Designing a minibinder against a Malaciobacter DUF1902 protein

The binder covers a surface made of two helical stretches, a strand and adjoining loops, where hydrophobic side chains lie among polar and charged ones. This surface belongs to a DUF1902 domain-containing protein from Malaciobacter.

Target sequence: MIIFEATIKENGIGGWFLELKDTTSQRVENCEDLKEFSETIEKMGLDYGGHVDEVKWIVDENVPQKHIVEVKEQMAKIQKELFNDSND

Starting minibinder, 92 residues: SPRLREEIFQVQAVLFFYVHESKEIAKELRENGGSKQLLKDIKSLISKLKILLQPFKDLLKKANKKEAKEIRKHIAITKETIGELEELKRQV

The predicted pose of the binder on its target:
Amino acid sequence: MIIFEATIKENGIGGWFLELKDTTSQRVENCEDLKEFSETIEKMGLDYGGHVDEVKWIVDENVPQKHIVEVKEQMAKIQKELFNDSND
Amino acid sequence: SPRLREEIFQVQAVLFFYVHESKEIAKELRENGGSKQLLKDIKSLISKLKILLQPFKDLLKKANKKEAKEIRKHIAITKETIGELEELKRQV
Repeated sequence: MIIFEATIKENGIGGWFLELKDTTSQRVENCEDLKEFSETIEKMGLDYGGHVDEVKWIVDENVPQKHIVEVKEQMAKIQKELFNDSND
Repeated sequence: SPRLREEIFQVQAVLFFYVHESKEIAKELRENGGSKQLLKDIKSLISKLKILLQPFKDLLKKANKKEAKEIRKHIAITKETIGELEELKRQV
């Protein structure tokens, strides 16, 4: 079972980043935004032939609501782009 | 193809982010009860998940046998999550 963990973290300078962890190999990659995350998760998934069973999302301690909203907004943008590619 | 696999990963990542949000909604309802805001959040998330089904179906048309099996698994997860949210909506 191939599980990646995506943790929303504070970057120490008033922003946030995503820590992407492969729970099988313990490899960790840091992503500044959802675009980098998307590219990174694809690369890491290639280690398993493009197979991933779960992406477990975690919100780190002390992440302010503002940053969670920003992640949600970037996620919604990714979905909108996927929808446009399919239908619009 | 590399482009197809990228799209599959993107849709999966979006799905699991919404699954995470659904678990947070269930926790909020259990701990603090319903609210107008929680009802709005549930309805919004249901809508996002229903829309997500179309990219999965489109990817299924292009997928090889191994990819198609994985996509169908995630379509099932999407539908299950919608069902759980519909039940939570009734409780609010």

All structures and outcomes here come from computer predictions of the complex, not from measurements. Each round mutates the running best binder, initially the starting design, and is compared with it.

1. Q: What does Tyr18Val in helix 1 do? A: It ranks about the same and is not kept. Tyrosine lies against target Gln79 and hydrogen-bonds to it, whereas valine has no steady partner. Binder Pro55 gains a contact with target Phe83, which may offset the loss.

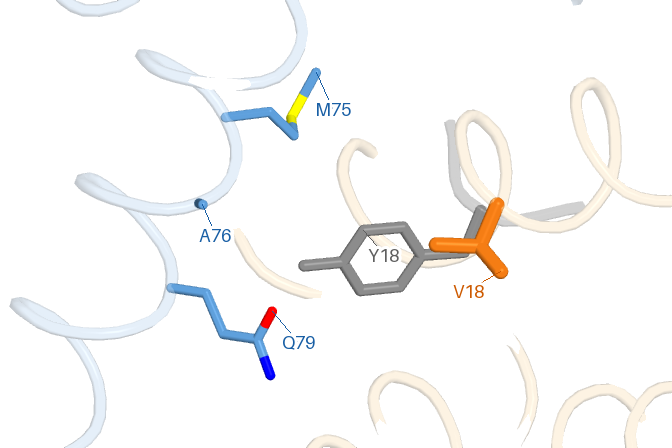
Tyr18Val near target Met75, Ala76 and Gln79, with the old side chain gray, the new one orange and target residues blue. Throughout, dashed lines are the polar contacts of just the one model drawn; the text follows the consensus of the predictions, so the two can differ.

2. Q: How do Glu7Asp and Glu21Ser in helix 1 fare? A: The pair ranks worse and is dropped. Glu7 sits near the like-charged target Asp85, while Glu21 forms a salt bridge with target Lys72. Keeping the first charge while removing the second may hurt, but the variant cannot be placed reliably.

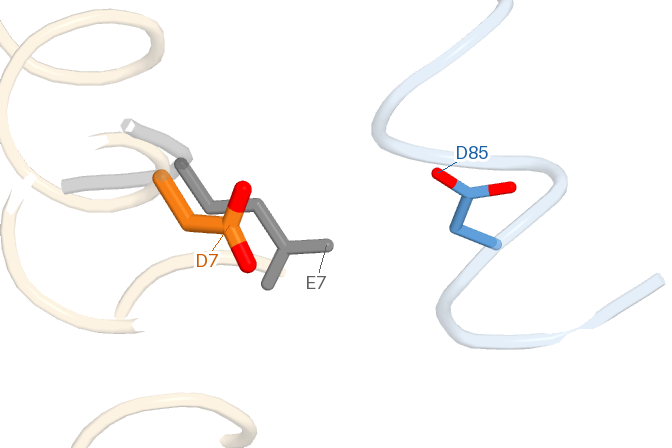
Glu7Asp near target Asp85, with the variant overlaid on the earlier pose.

3. Q: What follows from reversing a charge in helix 3 with Glu70Lys? A: It is predicted to be harmless, and the running best stands. Lysine still touches target His51 but trades a hydrogen bond to it for a salt bridge with target Asp53, apparently an even exchange.

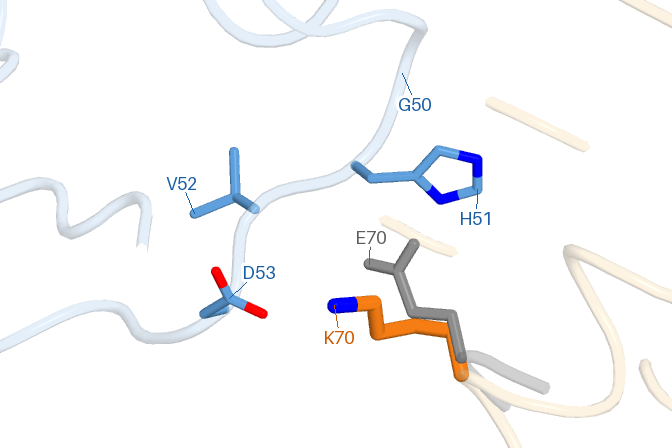
Glu70Lys beside target Gly50, His51, Val52 and Asp53.

4. Q: What about Gln10Ser in helix 1 with Pro55Ile in helix 2? A: The pair ranks far better and becomes the running best. Serine preserves the hydrogen bond to target Ser38 and contact with target Leu82. Proline meets target Leu82, while isoleucine also reaches its neighbor Phe83, plausibly burying more hydrophobic surface. Binder Ile51 now touches target Gln79, and binder Lys73 hydrogen-bonds to the backbone of target Val52.

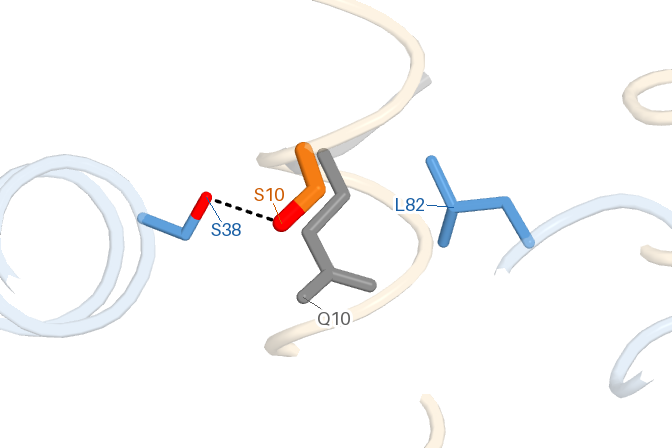
Gln10Ser with target Ser38 and Leu82.

5. Q: How do Arg5Asn and Phe16Leu in helix 1 compare? A: They score far below the running best and are dropped. Arg5 pairs with target Glu42 and touches target Leu46, while Phe16 rests on target Glu54 and Val55. The variant's placement is uncertain, and neither mutation can be blamed alone.

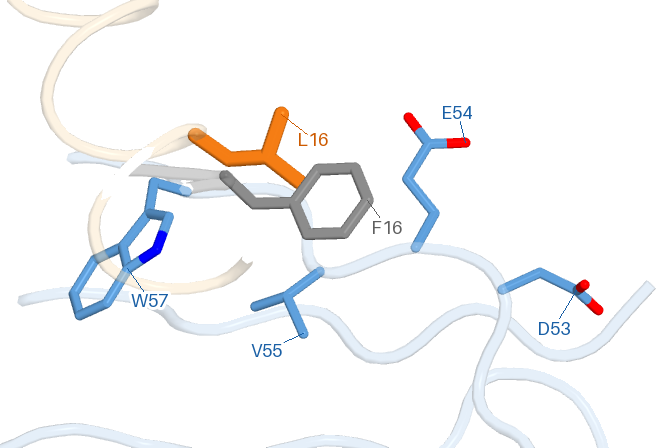
Phe16Leu near target Asp53, Glu54, Val55 and Trp57.

6. Q: What happens with Glu7Lys in helix 1 and Ile51Thr in helix 2? A: The ranking hardly moves, so neither is kept. Lysine retains contact with target Leu82 and replaces a like charge beside target Asp85. Threonine only grazes target Gln79 and Phe83, which isoleucine covers. The effects may cancel, or both may be small.

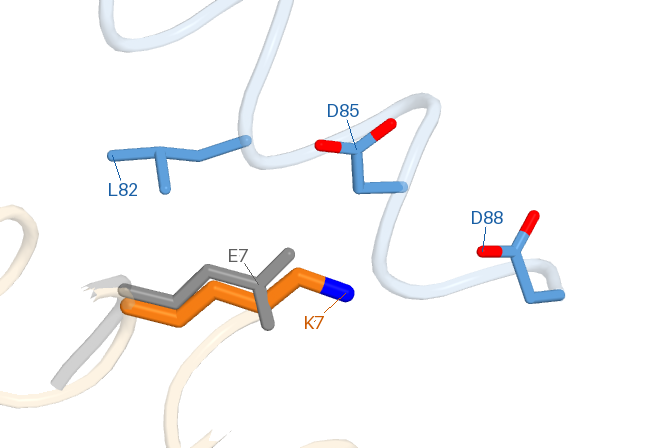
Glu7Lys with target Leu82, Asp85 and Asp88.

7. Q: What does restoring glutamine in helix 1 with Ser10Gln show? A: It scores about level and is not kept. Contact with target Leu82 remains, but the hydrogen bond to target Ser38 goes, as do the links from binder Leu52 and Lys73 to target Gln79 and Val52. Since serine is dispensable, the gain in round 4 points to Pro55Ile.

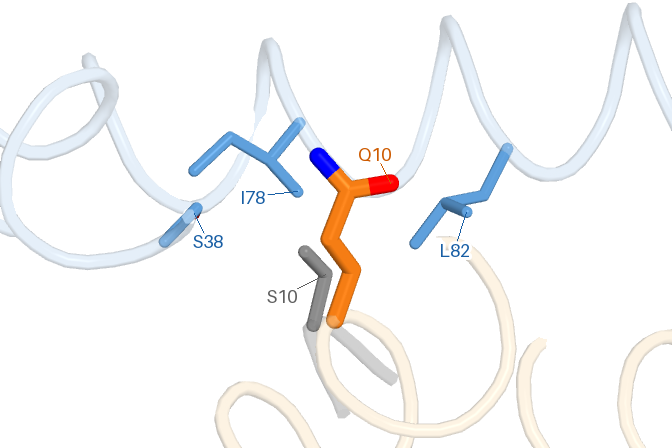
Ser10Gln among target Ser38, Ile78 and Leu82.

8. Q: How does helix 2 take two aromatics, Lys48Trp and Leu52Tyr? A: The pair is strongly disfavored by the calculation and is dropped. Tryptophan meets target Ala76 and Gln79, but the backbone hydrogen bond from position 48 to that glutamine disappears. Tyr52 touches the same glutamine, as leucine does, while binder Tyr18 loses its hydrogen bond there. Binder Ser10 and Phe17 also lose target Leu82 and Val71, respectively, suggesting that the added bulk disturbs helix 1.

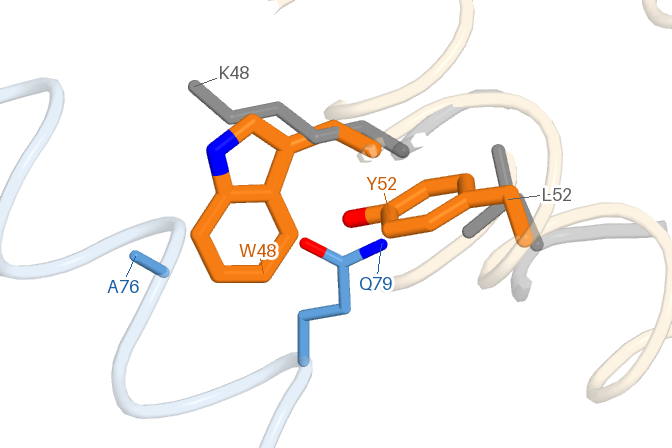
Lys48Trp and Leu52Tyr beside target Ala76 and Gln79.

9. Q: What is the effect of Tyr18Asn in helix 1? A: It ranks far worse, so tyrosine stays. Asparagine scarcely reaches target Gln79, giving up tyrosine's packing and hydrogen bond, and binder Ile51 loses that glutamine too. Valine's neutral result in round 1 suggests that nonpolar character, or the surrounding design, matters beyond the hydrogen bond.

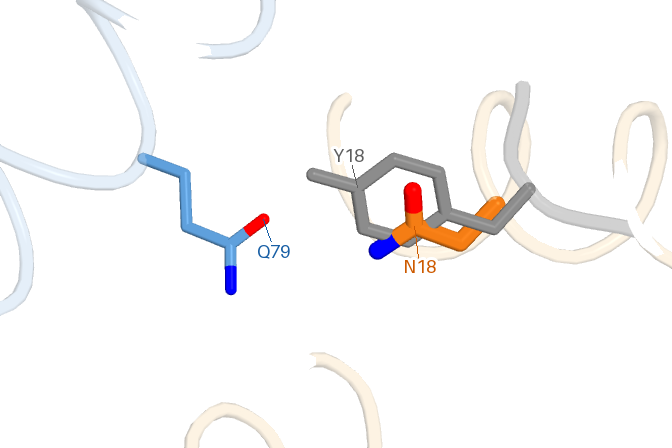
Tyr18Asn with target Gln79.

10. Q: Where do Phe16Leu and Tyr18Arg in helix 1 land? A: They score far below the running best and are dropped. They remove the rings lying on target Glu54 and Val55 and on target Gln79. Round 9 makes the loss of tyrosine a plausible cause, but there is no dependable pose to check.

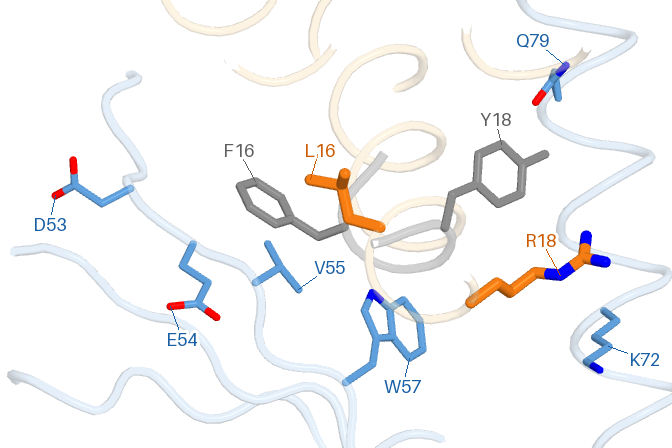
Phe16Leu and Tyr18Arg overlaid on the earlier pose, near target Glu54, Val55, Lys72 and Gln79.

11. Q: What comes of Ala13Leu and Glu21Gln in helix 1? A: They are computed to be highly unfavorable and are dropped. Leucine keeps alanine's contact with target Phe37 and packs against target Trp57 and Met75, but the pose shifts. Binder positions 13 and 20 lose their hydrogen bonds to that tryptophan, and binder Ile51 and Leu52 leave target Gln79. Gln21 also gives up the salt bridge to target Lys72. Crowding, lost charge or both could be responsible.

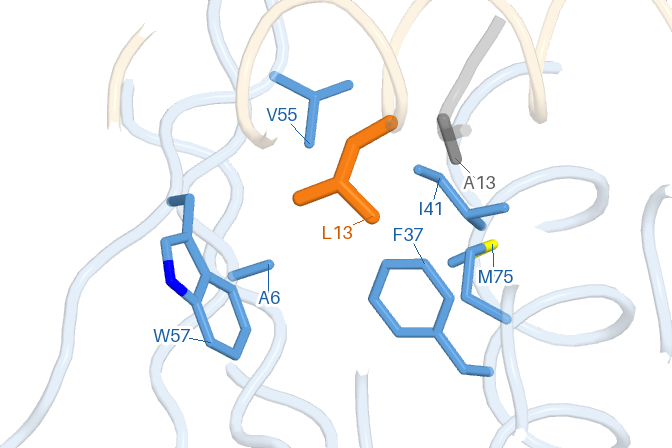
Ala13Leu among target Phe37, Ile41, Val55, Trp57 and Met75.

12. Q: How do Phe9Arg and Phe16Leu in helix 1 fare? A: They rank better and become the running best. Phe9 lies on target Ile41, Glu42, Gly45 and Gly50. In a shifted pose, arginine runs along target Ser38, Glu39 and Glu42, forming a salt bridge with the last. Leu16 keeps target Val55 but releases target Glu54, which binder Lys23 picks up. Binder Ala13 and Val14 gain target Ser38 and Ile78, while some packing on target Leu46, Val71 and Met75 is lost. Arginine plausibly suits the acidic patch, though neither mutation is tested alone.

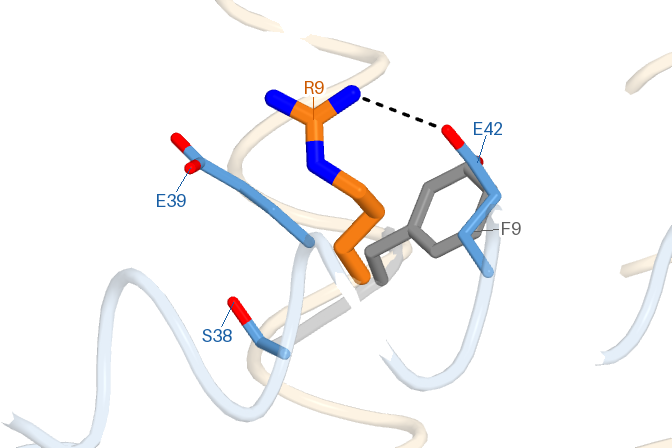
Phe9Arg near target Ser38, Glu39 and Glu42, with the old binder overlaid on the new pose.

13. Q: What about Arg9Pro in helix 1 with Leu52Ala in helix 2? A: They rank about the same and are not kept. Proline touches only target Glu42, whose salt bridges to binder positions 5 and 9 vanish, and alanine hardly reaches leucine's partner, target Gln79. New contacts from binder Arg3, Val14 and Gln54 to target Asp85, Gln79 and Phe83, respectively, may compensate.

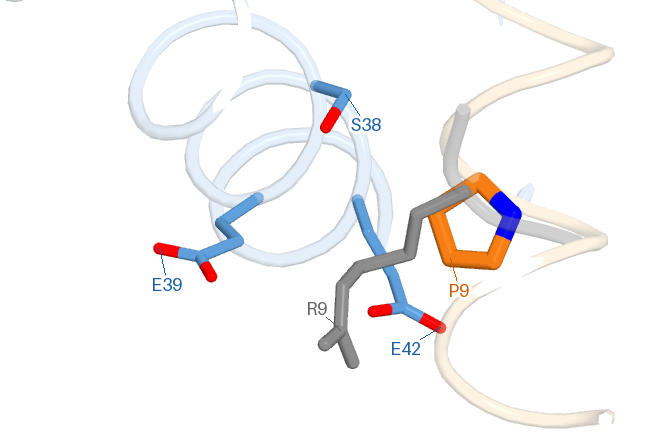
Arg9Pro with target Ser38, Glu39 and Glu42.

14. Q: What does Val11Ala in helix 1 do? A: It is favored by the calculation and joins the running best. Valine rests on target Leu82, which alanine merely brushes. Binder Ile55 gains contact with target Gln79 as binder Leu52 loses it. A smaller side chain may let the helices settle differently, but the contacts do not clearly explain the gain.

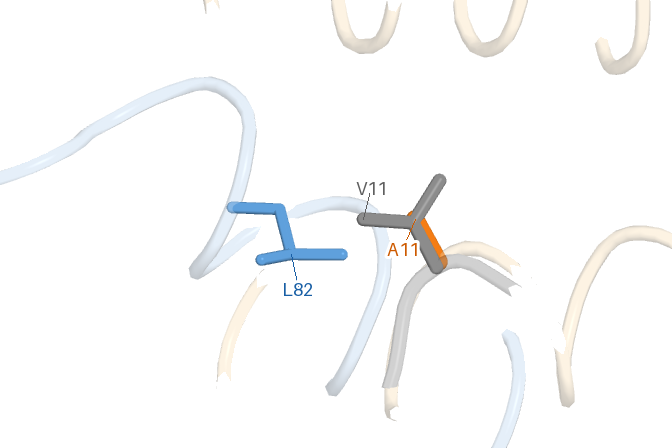
Val11Ala beside target Leu82.

15. Q: How does Tyr18Lys in helix 1 compare? A: It is predicted to be harmful and is dropped. Lysine loses the hydrogen bond and most of the contact with target Gln79. Binder Ile51 and Ile55 also lose that glutamine, although binder Val14 gains it. In this background, the tyrosine ring may help organize the surrounding packing.

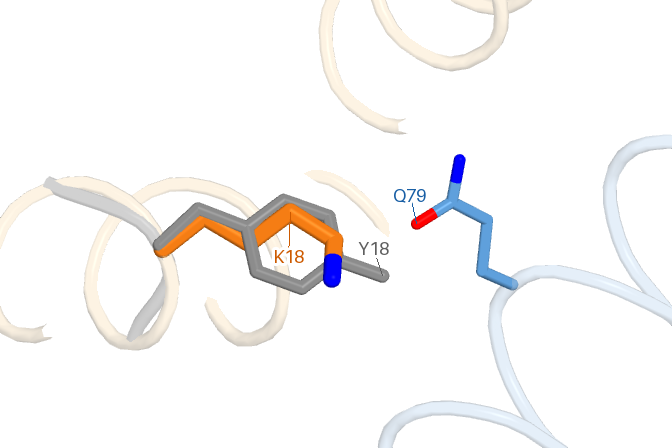
Tyr18Lys with target Gln79.

16. Q: What happens with His20Phe in helix 1? A: It is computed to be neutral, and histidine stays. Both rings lie on target Lys56 and Trp57, but only histidine hydrogen-bonds to the tryptophan's backbone. Ring packing may therefore be enough here.

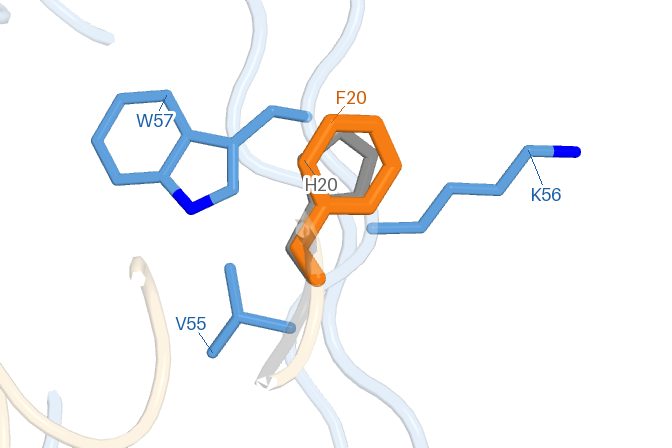
His20Phe beside target Val55, Lys56 and Trp57.

17. Q: What does Ser10Gln in helix 1 do in the present background? A: It scores about level and is not kept. The side chain's contact moves from target Leu82 to target Ile78, apparently a swap of similar value.

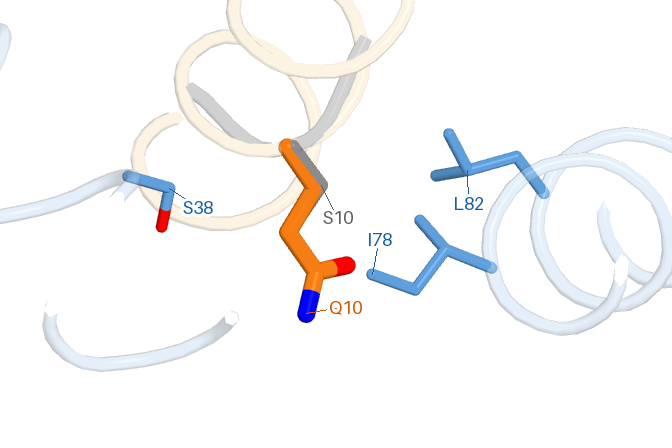
Ser10Gln near target Ser38, Ile78 and Leu82.

18. Q: What if Glu7Lys accompanies Ser10Gln in helix 1? A: The pair ranks about the same and is not kept. Both positions still touch target Leu82, glutamine adds target Ile78, and lysine turns a like-charge approach to target Asp85 into a salt bridge. Competition from water may limit that bridge's value.

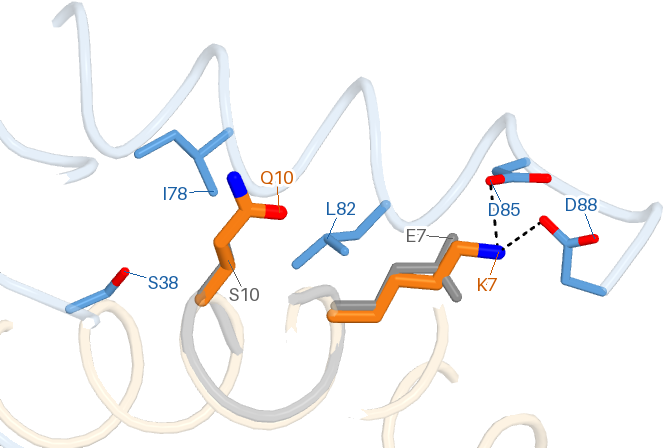
Glu7Lys and Ser10Gln with target Ser38, Ile78, Leu82 and Asp85.

The overall best is the design from round 14, which ranks far better than the start and carries Phe9Arg, Gln10Ser, Val11Ala, Phe16Leu and Pro55Ile.

Final sequence: SPRLREEIRSAQAVLLFYVHESKEIAKELRENGGSKQLLKDIKSLISKLKILLQIFKDLLKKANKKEAKEIRKHIAITKETIGELEELKRQV

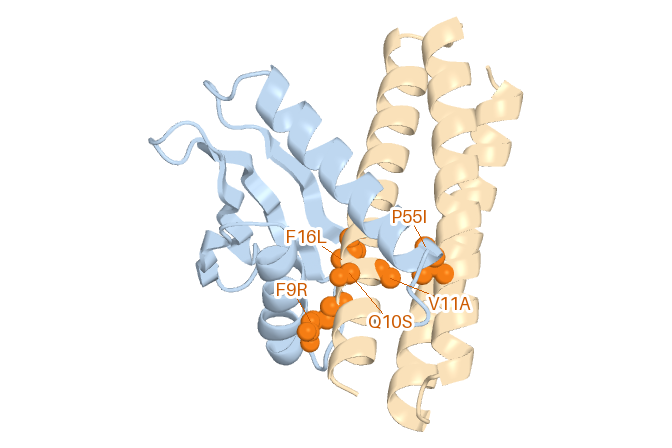
The final complex, with the target pale blue, the binder pale orange and side chains that differ from the start as orange spheres.

The predictions favor an interface carried by binder helices 1 and 2. The clearest preferences are hydrophobic Ile55 against target Leu82 and Phe83, a small alanine at position 11, and Tyr18 against target Gln79, alongside binder Ile51 and the Lys48 backbone. Along helix 1, the favored design sets Ala13 on target Phe37, Val14 on target Ile78, Leu16 on target Val55, and rings at positions 17 and 20 on target Trp57. Arginines at positions 5 and 9 complement target Glu42, though their salt bridges appear replaceable, and binder positions 7, 10 and 70 show some latitude.

The predictions disfavor asparagine or lysine at binder position 18 and paired aromatics at 48 and 52. Enlarging Ala13 or removing the charge of Arg5 or Glu21 also calls for caution, although each is tested only alongside another mutation.